An arginine on a β-strand is the landmark of this site on the target, a peptidyl-prolyl cis-trans isomerase. The binder was a helical miniprotein of 87 residues. All structures and outcomes here were computed, with designs judged at their predicted interfaces, and none was measured.

Target sequence: MTSAILNTNMGNITIEFFDEQAPNTVANFIKLAKADFYNGVKFHRVIKGFMVQGGDPLTKDDAKINLWGTGGPGYSFADEIHKDNKNDIGTIAMANSGPNTNGSQFFINTASNNFLDGKHTVFGKVVSGMEVITKIENTPTGTSDRPLTPVVIESITFK

Starting binder: DEVEEFRRELRALVEELAGELDPAGRRRAARELEEVEDNTRRALPMIDDFTSDPEERRELKREFIAMLRERLPRELREFVRRVLAEQ

In silico complex, binder last:
């Protein structure tokens, strides 16, 4: 029911959250977003035909490019794998490094990645701006699948 | 290995489909296949970031390839149909 707009330098993406199915994950994302945690964070890993990944605060600092992908909010929290947890195209899910290691990093599925359904909490879906996701997915990338032209979340706004 | 077998399957499919394409269309199909193969190659190591358990890594990679086997042939057929329609 809760929605947010990711305002990016490539356009706006509106996410509708699965508040009932993944309440702690949604609450964590909203808490971080309202604290401006994601402002200036990049989509630092983009793999066409798979997903686009962001949410690492280290990506705000170009001097730390060799550490991008390793950052988080300083804590971890449990998975919320629900019965309707499906990594379908257009869903947003938590990145992790194994069970119960959710932090701040997330990815948006650009394909139906259902082999991930038992492993990654799906906490929302894109309801507007899928064409922006497609544009991000098709951006040229270089080393470590990083966009050659940065893709930046400038702010997150709530309705 | 399963990745190499799958790559050979895709190459065989594109070669079969390219029979109706003119030379420019065949070059476009070959480039699309190469891009698909490169994207697959880059995605596989990323799966290691989803879990630290080596057995689970192998299972996820097998599942990823199985998903691609369902998806990519359809997408490549659609691509070739579009190229054919443009010539």
């Amino acid at each position: 029911m809760t929605s947010a707009i990711l305002n990016t330098n490539m356009g706006n993406i509106t996410i509708e959250f699965f508040d009932e199915q993944a309440p702690n994950t949604v609450a964590n994302f909203i808490k971080l977003a309202k604290a401006d945690f994601y402002n200036g964070v990049k989509f630092h890993r983009v793999i066409k035909g798979f997903m686009v990944q962001g949410g690492d605060p280290l990506t705000k600092d170009d001097a730390k490019i060799n550490l991008w992908g390793t950052g988080g909010p300083g804590y971890s929290f449990a998975d919320e794998i629900h019965k309707d947890n499906k990594n379908d195209i257009g869903t947003i899910a938590m990145a992790n490094s194994g069970p119960n290691t959710n932090g701040s990093q997330f990815f948006i599925n650009t394909a139906s990645n259902n082999f991930l359904d038992g492993k990654h909490t799906v906490f929302g879906k894109v309801v507007s701006g899928m064409e922006v996701i497609t544009k991000i997915e098709n951006t040229p990338t270089g080393t470590s699948d990083r966009p050659l032209t940065p893709v930046v979340i400038e702010s997150i706004t709530f309705k | 290995d399963e990745v190499e077998e799958f790559r050979r399957e895709l190459r065989a499919l594109v070669e079969e489909l390219a029979g109706e394409l003119d030379p420019a269309g065949r070059r476009r199909a070959a480039r699309e296949l190469e891009e698909v193969e490169d994207n697959t190659r880059r995605a596989l190591p990323m799966i290691d970031d989803f879990t630290s358990d080596p057995e689970e890594r192998r299972e996820l990679k097998r599942e990823f390839i199985a998903m691609l086997r369902e998806r990519l042939p359809r997408e490549l057929r659609e691509f070739v149909r579009r190229v054919l329609a443009e010539q």

Trial 1 made the binder edits Asp49→Asn/Glu56→Asp, in helices 2 and 3. The starting design could not be placed reliably on the target, so neither old residue had known contacts. Predicted binding was essentially unchanged. The variant's placement was also uncertain, and the start remained the best design so far.

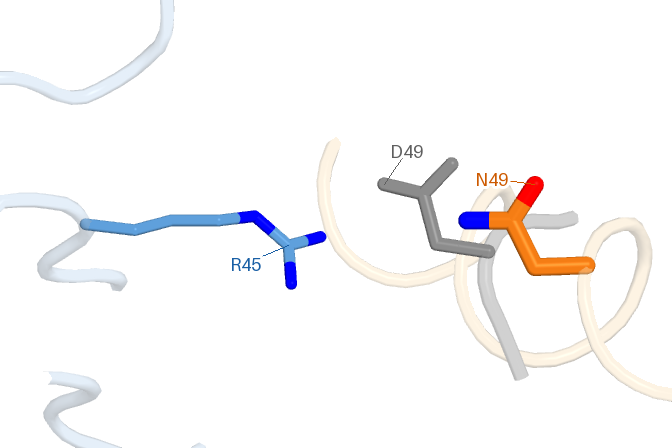
Binder Asp49→Asn near target Arg45, with the old side chain gray, the new one orange and target residues blue. Dashes in these pictures mark polar contacts in a single prediction; a bond that most other predictions lack is treated as absent in the text.

Trial 2 tried Asn39→Glu/Asp49→Leu in helix 2, again without known contacts. The variant was inferior by the score and was dropped. With neither design dependably docked, no structural reason could be given.

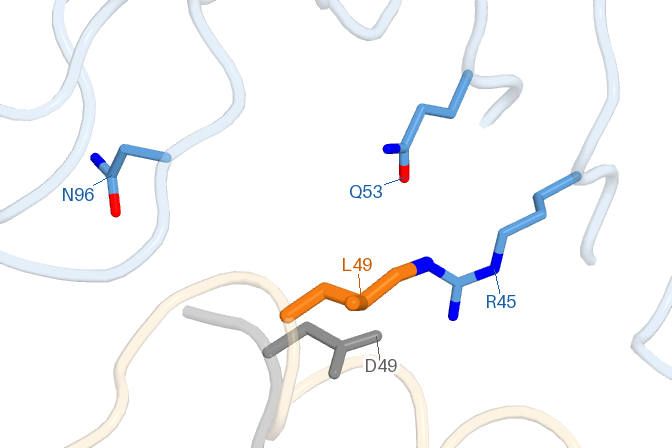
Binder Asp49→Leu with target Arg45, Gln53 and Asn96.

Trial 3 introduced Met46→Ala/Ser52→Pro, in helix 2 and the following loop, where contacts were likewise unknown. The pair was predicted to boost binding greatly and became the best design so far. A well-defined complex appeared, with Ala46 grazing target Arg45, Ile47 and Phe50, and Pro52 resting against target Ser97 and Gly98. Alanine may have let the helix sit closer, and proline may have stiffened the loop, but neither was tested alone.

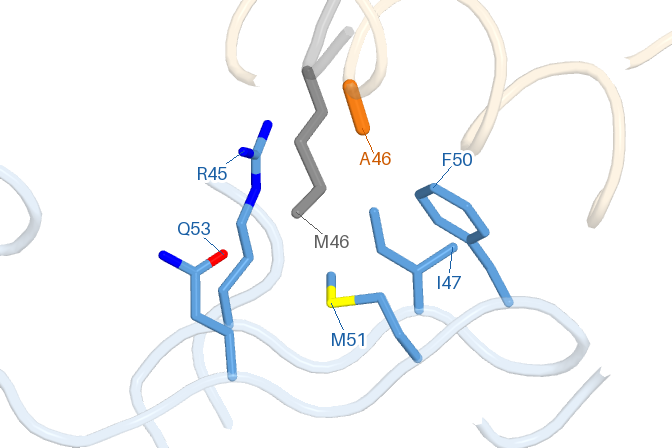
Binder Met46→Ala with target Arg45, Ile47, Phe50, Met51 and Gln53.

Trial 4 was Asp49→Asn/Glu56→Phe. These binder acids had formed salt bridges, Asp49 with target Arg45 and Glu56 with target Lys119. The edits were expected to hurt badly and were discarded. The binder no longer had a clear placement, plausibly because neutral side chains could not replace the charge pairs.

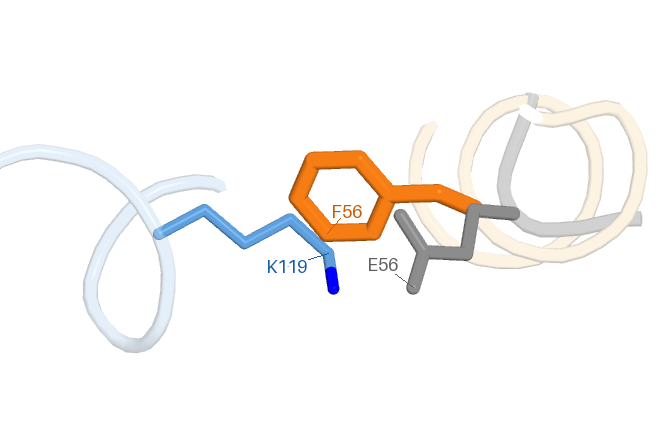
Binder Glu56→Phe by target Lys119, with the variant overlaid on the earlier pose.

Trial 5 combined Phe50→Leu/Arg71→Phe. The binder's Phe50 had nestled among target Phe50, Met51, Phe107, Leu116 and His120, with a backbone hydrogen bond to His120. Binder Arg71 had only brushed target Gly49, Ala111 and Ser112. Predicted binding was sharply reduced, and the pair was rejected. The docking became uncertain. Leucine may have underfilled the pocket, though the arginine's loss could also have mattered.

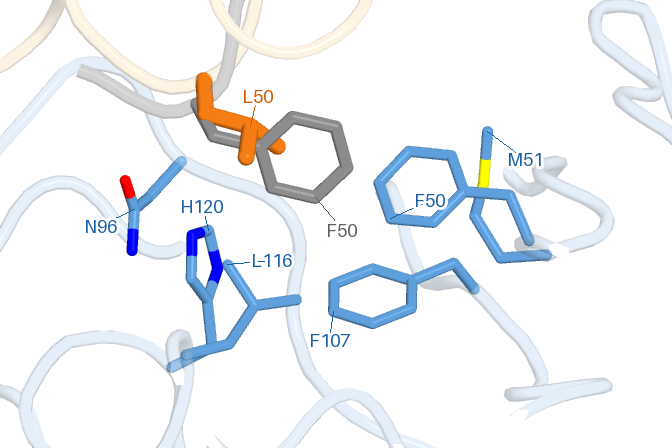
Binder Phe50→Leu with target Phe50, Met51, Asn96, Phe107, Leu116 and His120.

In trial 6, Phe50→Met/Glu63→Gln altered the same pocket residue and a binder glutamate lying against target Phe115. Predicted binding stayed about level, so the best design so far was retained. Met50 still reached target Phe50, Leu116 and His120, and Gln63 still met Phe115, while binder Pro52 left target Gly98. A long, flexible hydrophobic side chain could apparently stand in for the ring.

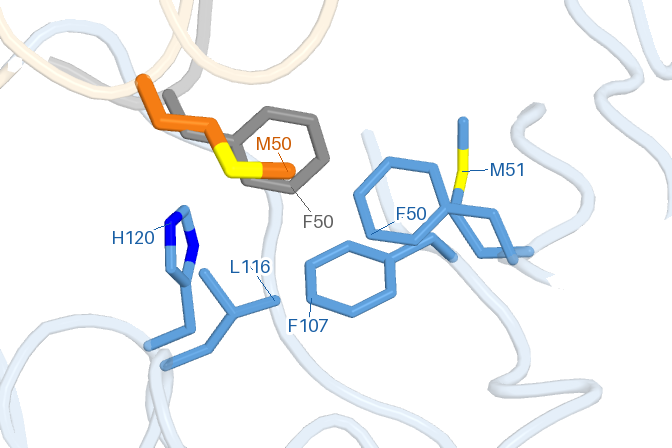
Binder Phe50→Met with target Phe50, Met51, Phe107, Leu116 and His120.

Trial 7, Phe50→Asp/Glu56→Arg, replaced the binder's pocket ring and its partner for target Lys119. This was predicted to destabilize the complex severely and was not kept. No dependable pose remained. Burying a carboxylate among hydrophobic residues and facing lysine with arginine were both likely costs.

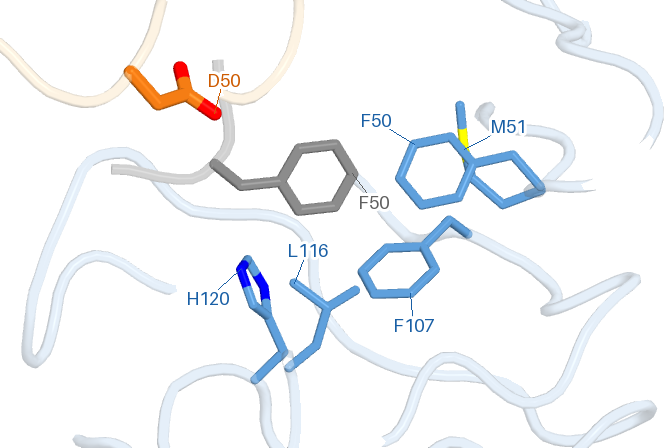
Binder Phe50→Asp, overlaid on the earlier pose, with target Phe50, Met51, Phe107, Leu116 and His120.

Trial 8 tested Asn39→Gln/Glu63→Arg, at binder residues that touched target Lys48 and Phe115 respectively. The pair was predicted to diminish binding and was set aside. Both new side chains kept those partners, so the contacts did not explain the decline.

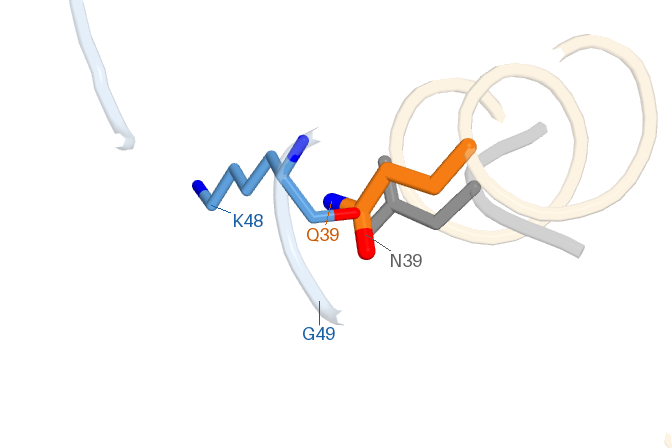
Binder Asn39→Gln with target Lys48 and Gly49.

Trial 9 made Leu60→Tyr/Phe64→Leu in helix 3. Binder Leu60 had leaned on target Phe115 and Lys119, and binder Phe64 on target Phe50 and Phe115. The variant was far inferior by the score and was dropped. Its position on the target was unresolved. Tyrosine may have been too bulky at 60, although the two edits were not separated.

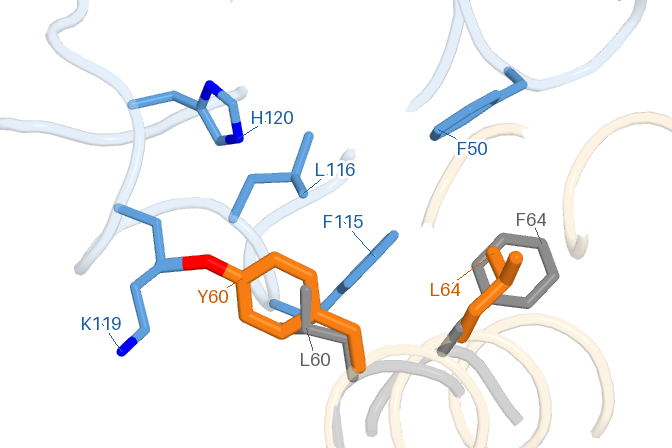
Binder Leu60→Tyr/Phe64→Leu with target Phe50, Phe115, Leu116, Lys119 and His120.

Trial 10 brought in Arg42→Gln/Ala43→Leu. Binder Arg42 had formed a salt bridge with target Asp145, hydrogen-bonded to Thr141 and the Val46 backbone, and lain along Ile47. Binder Ala43 had sat against target Phe50. Predicted binding fell steeply, and the edits were rejected. The complex became ill-defined, perhaps because glutamine lacked the charge and reach for that network, or because leucine crowded a tight spot.

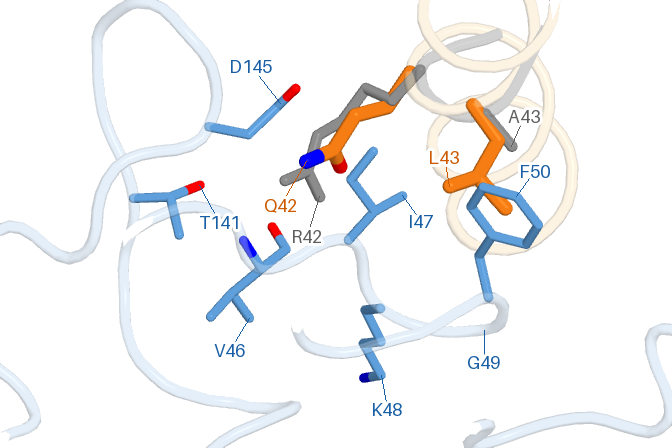
Binder Arg42→Gln/Ala43→Leu, overlaid on the earlier pose, with target Val46, Ile47, Lys48, Gly49, Phe50, Thr141 and Asp145.

Trial 11, Ile47→Trp/Phe50→His, changed a binder isoleucine touching target Phe115, along with the pocket ring. The edits were expected to hurt greatly and were not adopted. The binder could no longer be placed with confidence. Tryptophan may have been too large, and histidine too polar for the pocket.

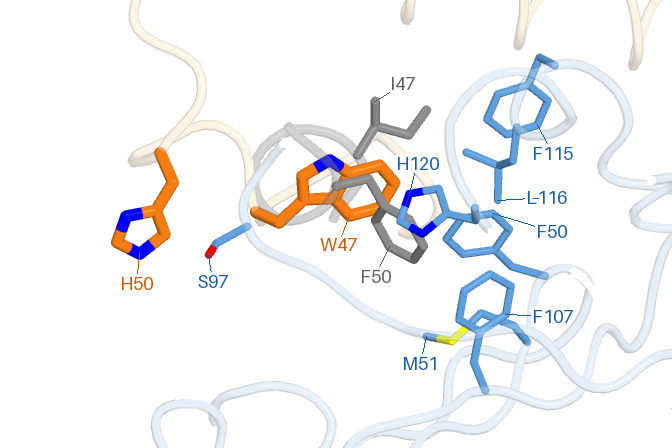
Binder Ile47→Trp/Phe50→His, overlaid on the earlier pose, with target Phe50, Met51, Ser97, Phe107, Phe115, Leu116 and His120.

Trial 12 returned to the binder acids paired with target Arg45 and Lys119, using Asp49→Leu/Glu56→Lys. Predicted binding was greatly reduced, and the variant was discarded. As in trial 4, the pose became uncertain, again suggesting that at least one salt bridge mattered.

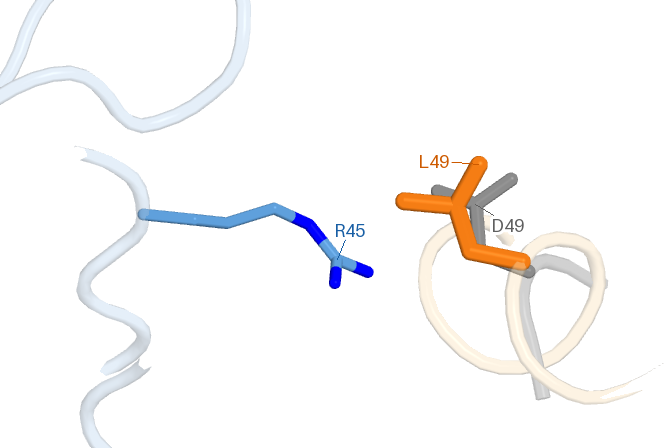
Binder Asp49→Leu by target Arg45.

Trial 13 paired Phe50→Leu/Leu60→Met, at the binder's pocket ring and its contact with target Phe115 and Lys119. The design was inferior by the score and was not kept. Met60 held both partners, but Leu50 retained only target His120. Binder Glu35 and Asn39 made new contacts with target Lys48, while Pro52 left Gly98. Leucine, shorter than methionine, probably filled the pocket less well.

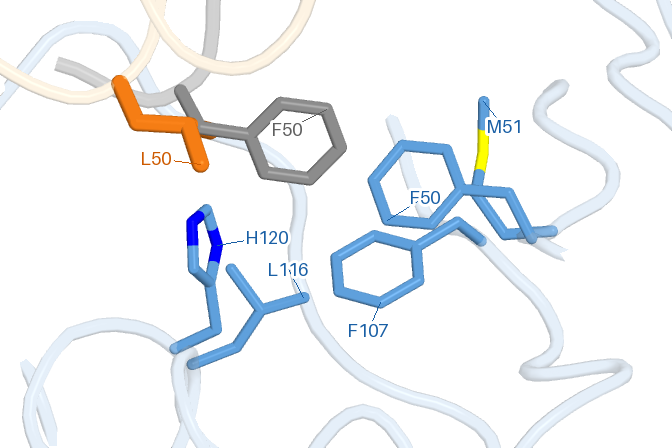
Binder Phe50→Leu with target Phe50, Met51, Phe107, Leu116 and His120.

Trial 14 applied Glu63→Gly/Met67→Ala to binder residues that both rested on target Phe115. The edits were predicted to stabilize the complex and were carried forward. Both new residues only skimmed Phe115, with Ala67 also near target Ser112. Binder Ile47 shifted from target Phe115 to target Phe50, and binder Glu35 met Lys48. The backbone hydrogen bond to target His120 and the Pro52 contact with Gly98 were lost. Smaller side chains may have let the helices settle differently, though the contacts did not clearly explain the gain.

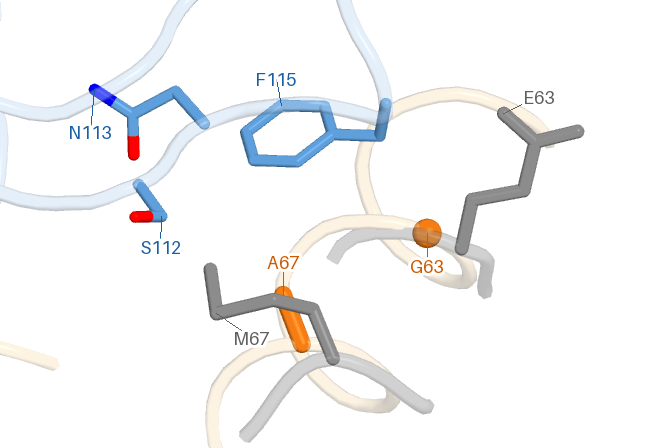
Binder Glu63→Gly/Met67→Ala with target Ser112, Asn113 and Phe115.

Trial 15 was Pro45→Asp/Phe64→Leu. Binder Pro45 had no lasting contact with the target, while Phe64 lay against target Phe50 and Phe115. Predicted binding was greatly improved, making this the best design so far. Asp45 stayed clear of the target, and Leu64 kept both aromatic partners. Binder Arg42 gained packing against target Ile47 and Asp145, while binder Glu35, Ile47 and Phe50 lost packing against target Lys48, Phe50 and Phe107 respectively. Removing proline may have steadied helix 2, but neither edit was isolated. Leu64 had also appeared in trial 9, so that loss probably came from Tyr60 or the different background.

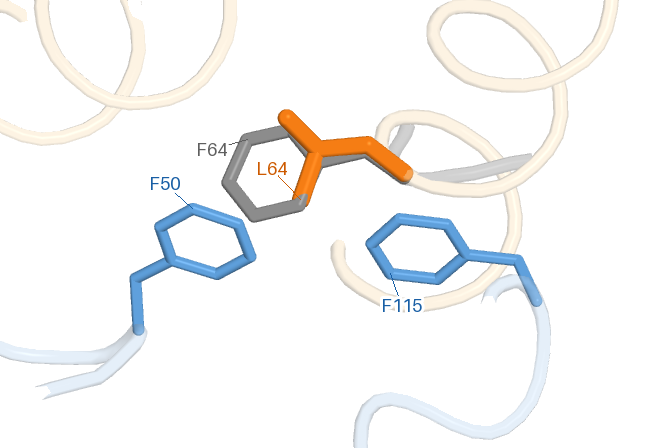
Binder Phe64→Leu with target Phe50 and Phe115.

Trial 16 tried Leu64→Glu/Arg71→Leu. Binder Leu64 had touched target Phe50 and Phe115, and Arg71 now hydrogen-bonded to the backbone of target Gly49. The pair was predicted to diminish binding drastically and was rejected. No reliable docking survived. A charge against the rings and the missing hydrogen bond could each have contributed.

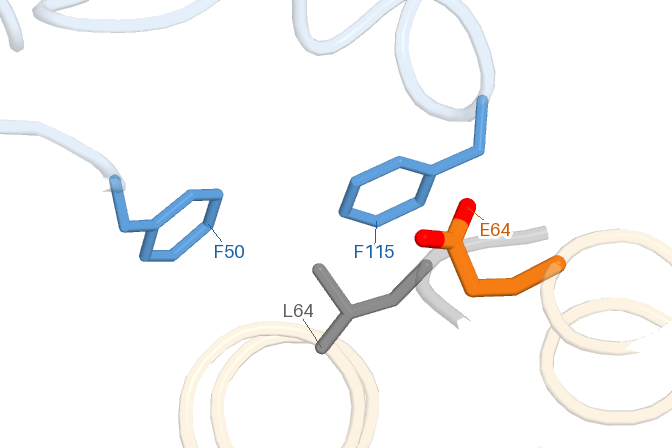
Binder Leu64→Glu with target Phe50 and Phe115.

Trial 17, Asp49→Gln/Arg71→Tyr, replaced the binder's links to target Arg45 and the Gly49 backbone. The variant was far inferior by the score and was dropped. Its placement was uncertain, possibly because glutamine lacked the charge and tyrosine could not mimic arginine's flexible reach.

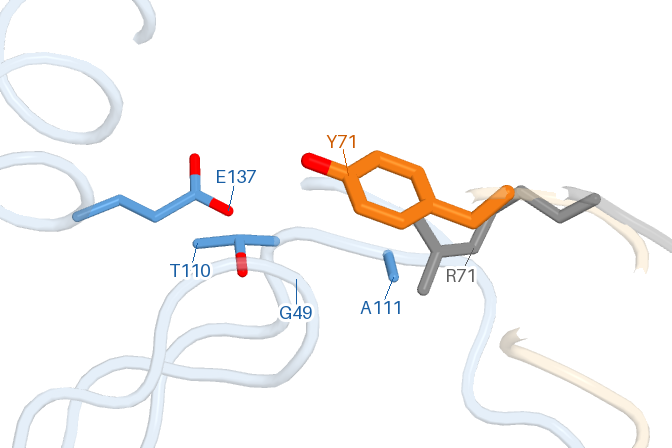
Binder Arg71→Tyr with target Gly49, Thr110, Ala111 and Glu137.

Trial 18 made Asp49→Asn/Leu64→Ala, at the binder's salt bridge to target Arg45 and its contact with target Phe50 and Phe115. These edits were expected to hurt substantially and were not kept. Asn49 only grazed target Arg45, Asn96 and Ser97, and Ala64 reached Phe115 alone. The lost charge pair and thinner hydrophobic packing were both plausible causes.

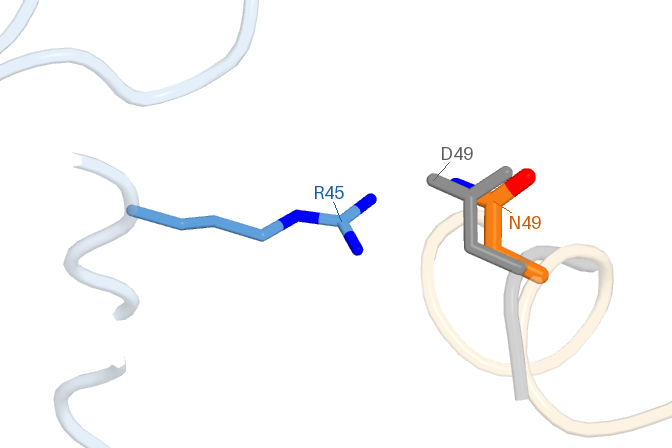
Binder Asp49→Asn by target Arg45.

The best design overall came from trial 15 and carried Pro45→Asp/Met46→Ala/Ser52→Pro/Glu63→Gly/Phe64→Leu/Met67→Ala. It was far superior to the start by the score, with a confidently predicted interface.

Final binder: DEVEEFRRELRALVEELAGELDPAGRRRAARELEEVEDNTRRALDAIDDFTPDPEERRELKRGLIAALRERLPRELREFVRRVLAEQ

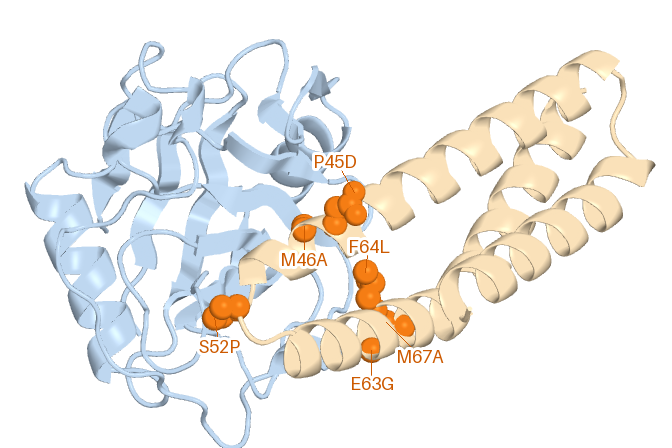
The whole final complex, with the target pale blue, the binder pale orange and side chains that differ from the start as orange spheres.

Overall, the predictions favored a hydrophobic center ringed by complementary charges, although paired edits left each position's share uncertain. Binder position 50 suited phenylalanine, or possibly methionine, against target Phe50, Leu116 and His120. Leucines at binder 60 and 64 covered target Phe115, with Leu64 also reaching target Phe50. The models favored small residues at binder 43, 46, 63 and 67, along with proline in the loop at 52 and aspartate in place of the helical proline at 45.

Around that center, the favored design paired binder Arg42 with target Asp145 and Thr141, Asp49 with Arg45, Glu56 with Lys119, Glu35 with Lys48, and Arg71 with the Gly49 backbone. The predictions argued against losing the charges at binder 42, 49, 56 and 71, placing leucine or polar residues at 50, putting glutamate or alanine at 64, and adding bulk at 43, 47 or 60.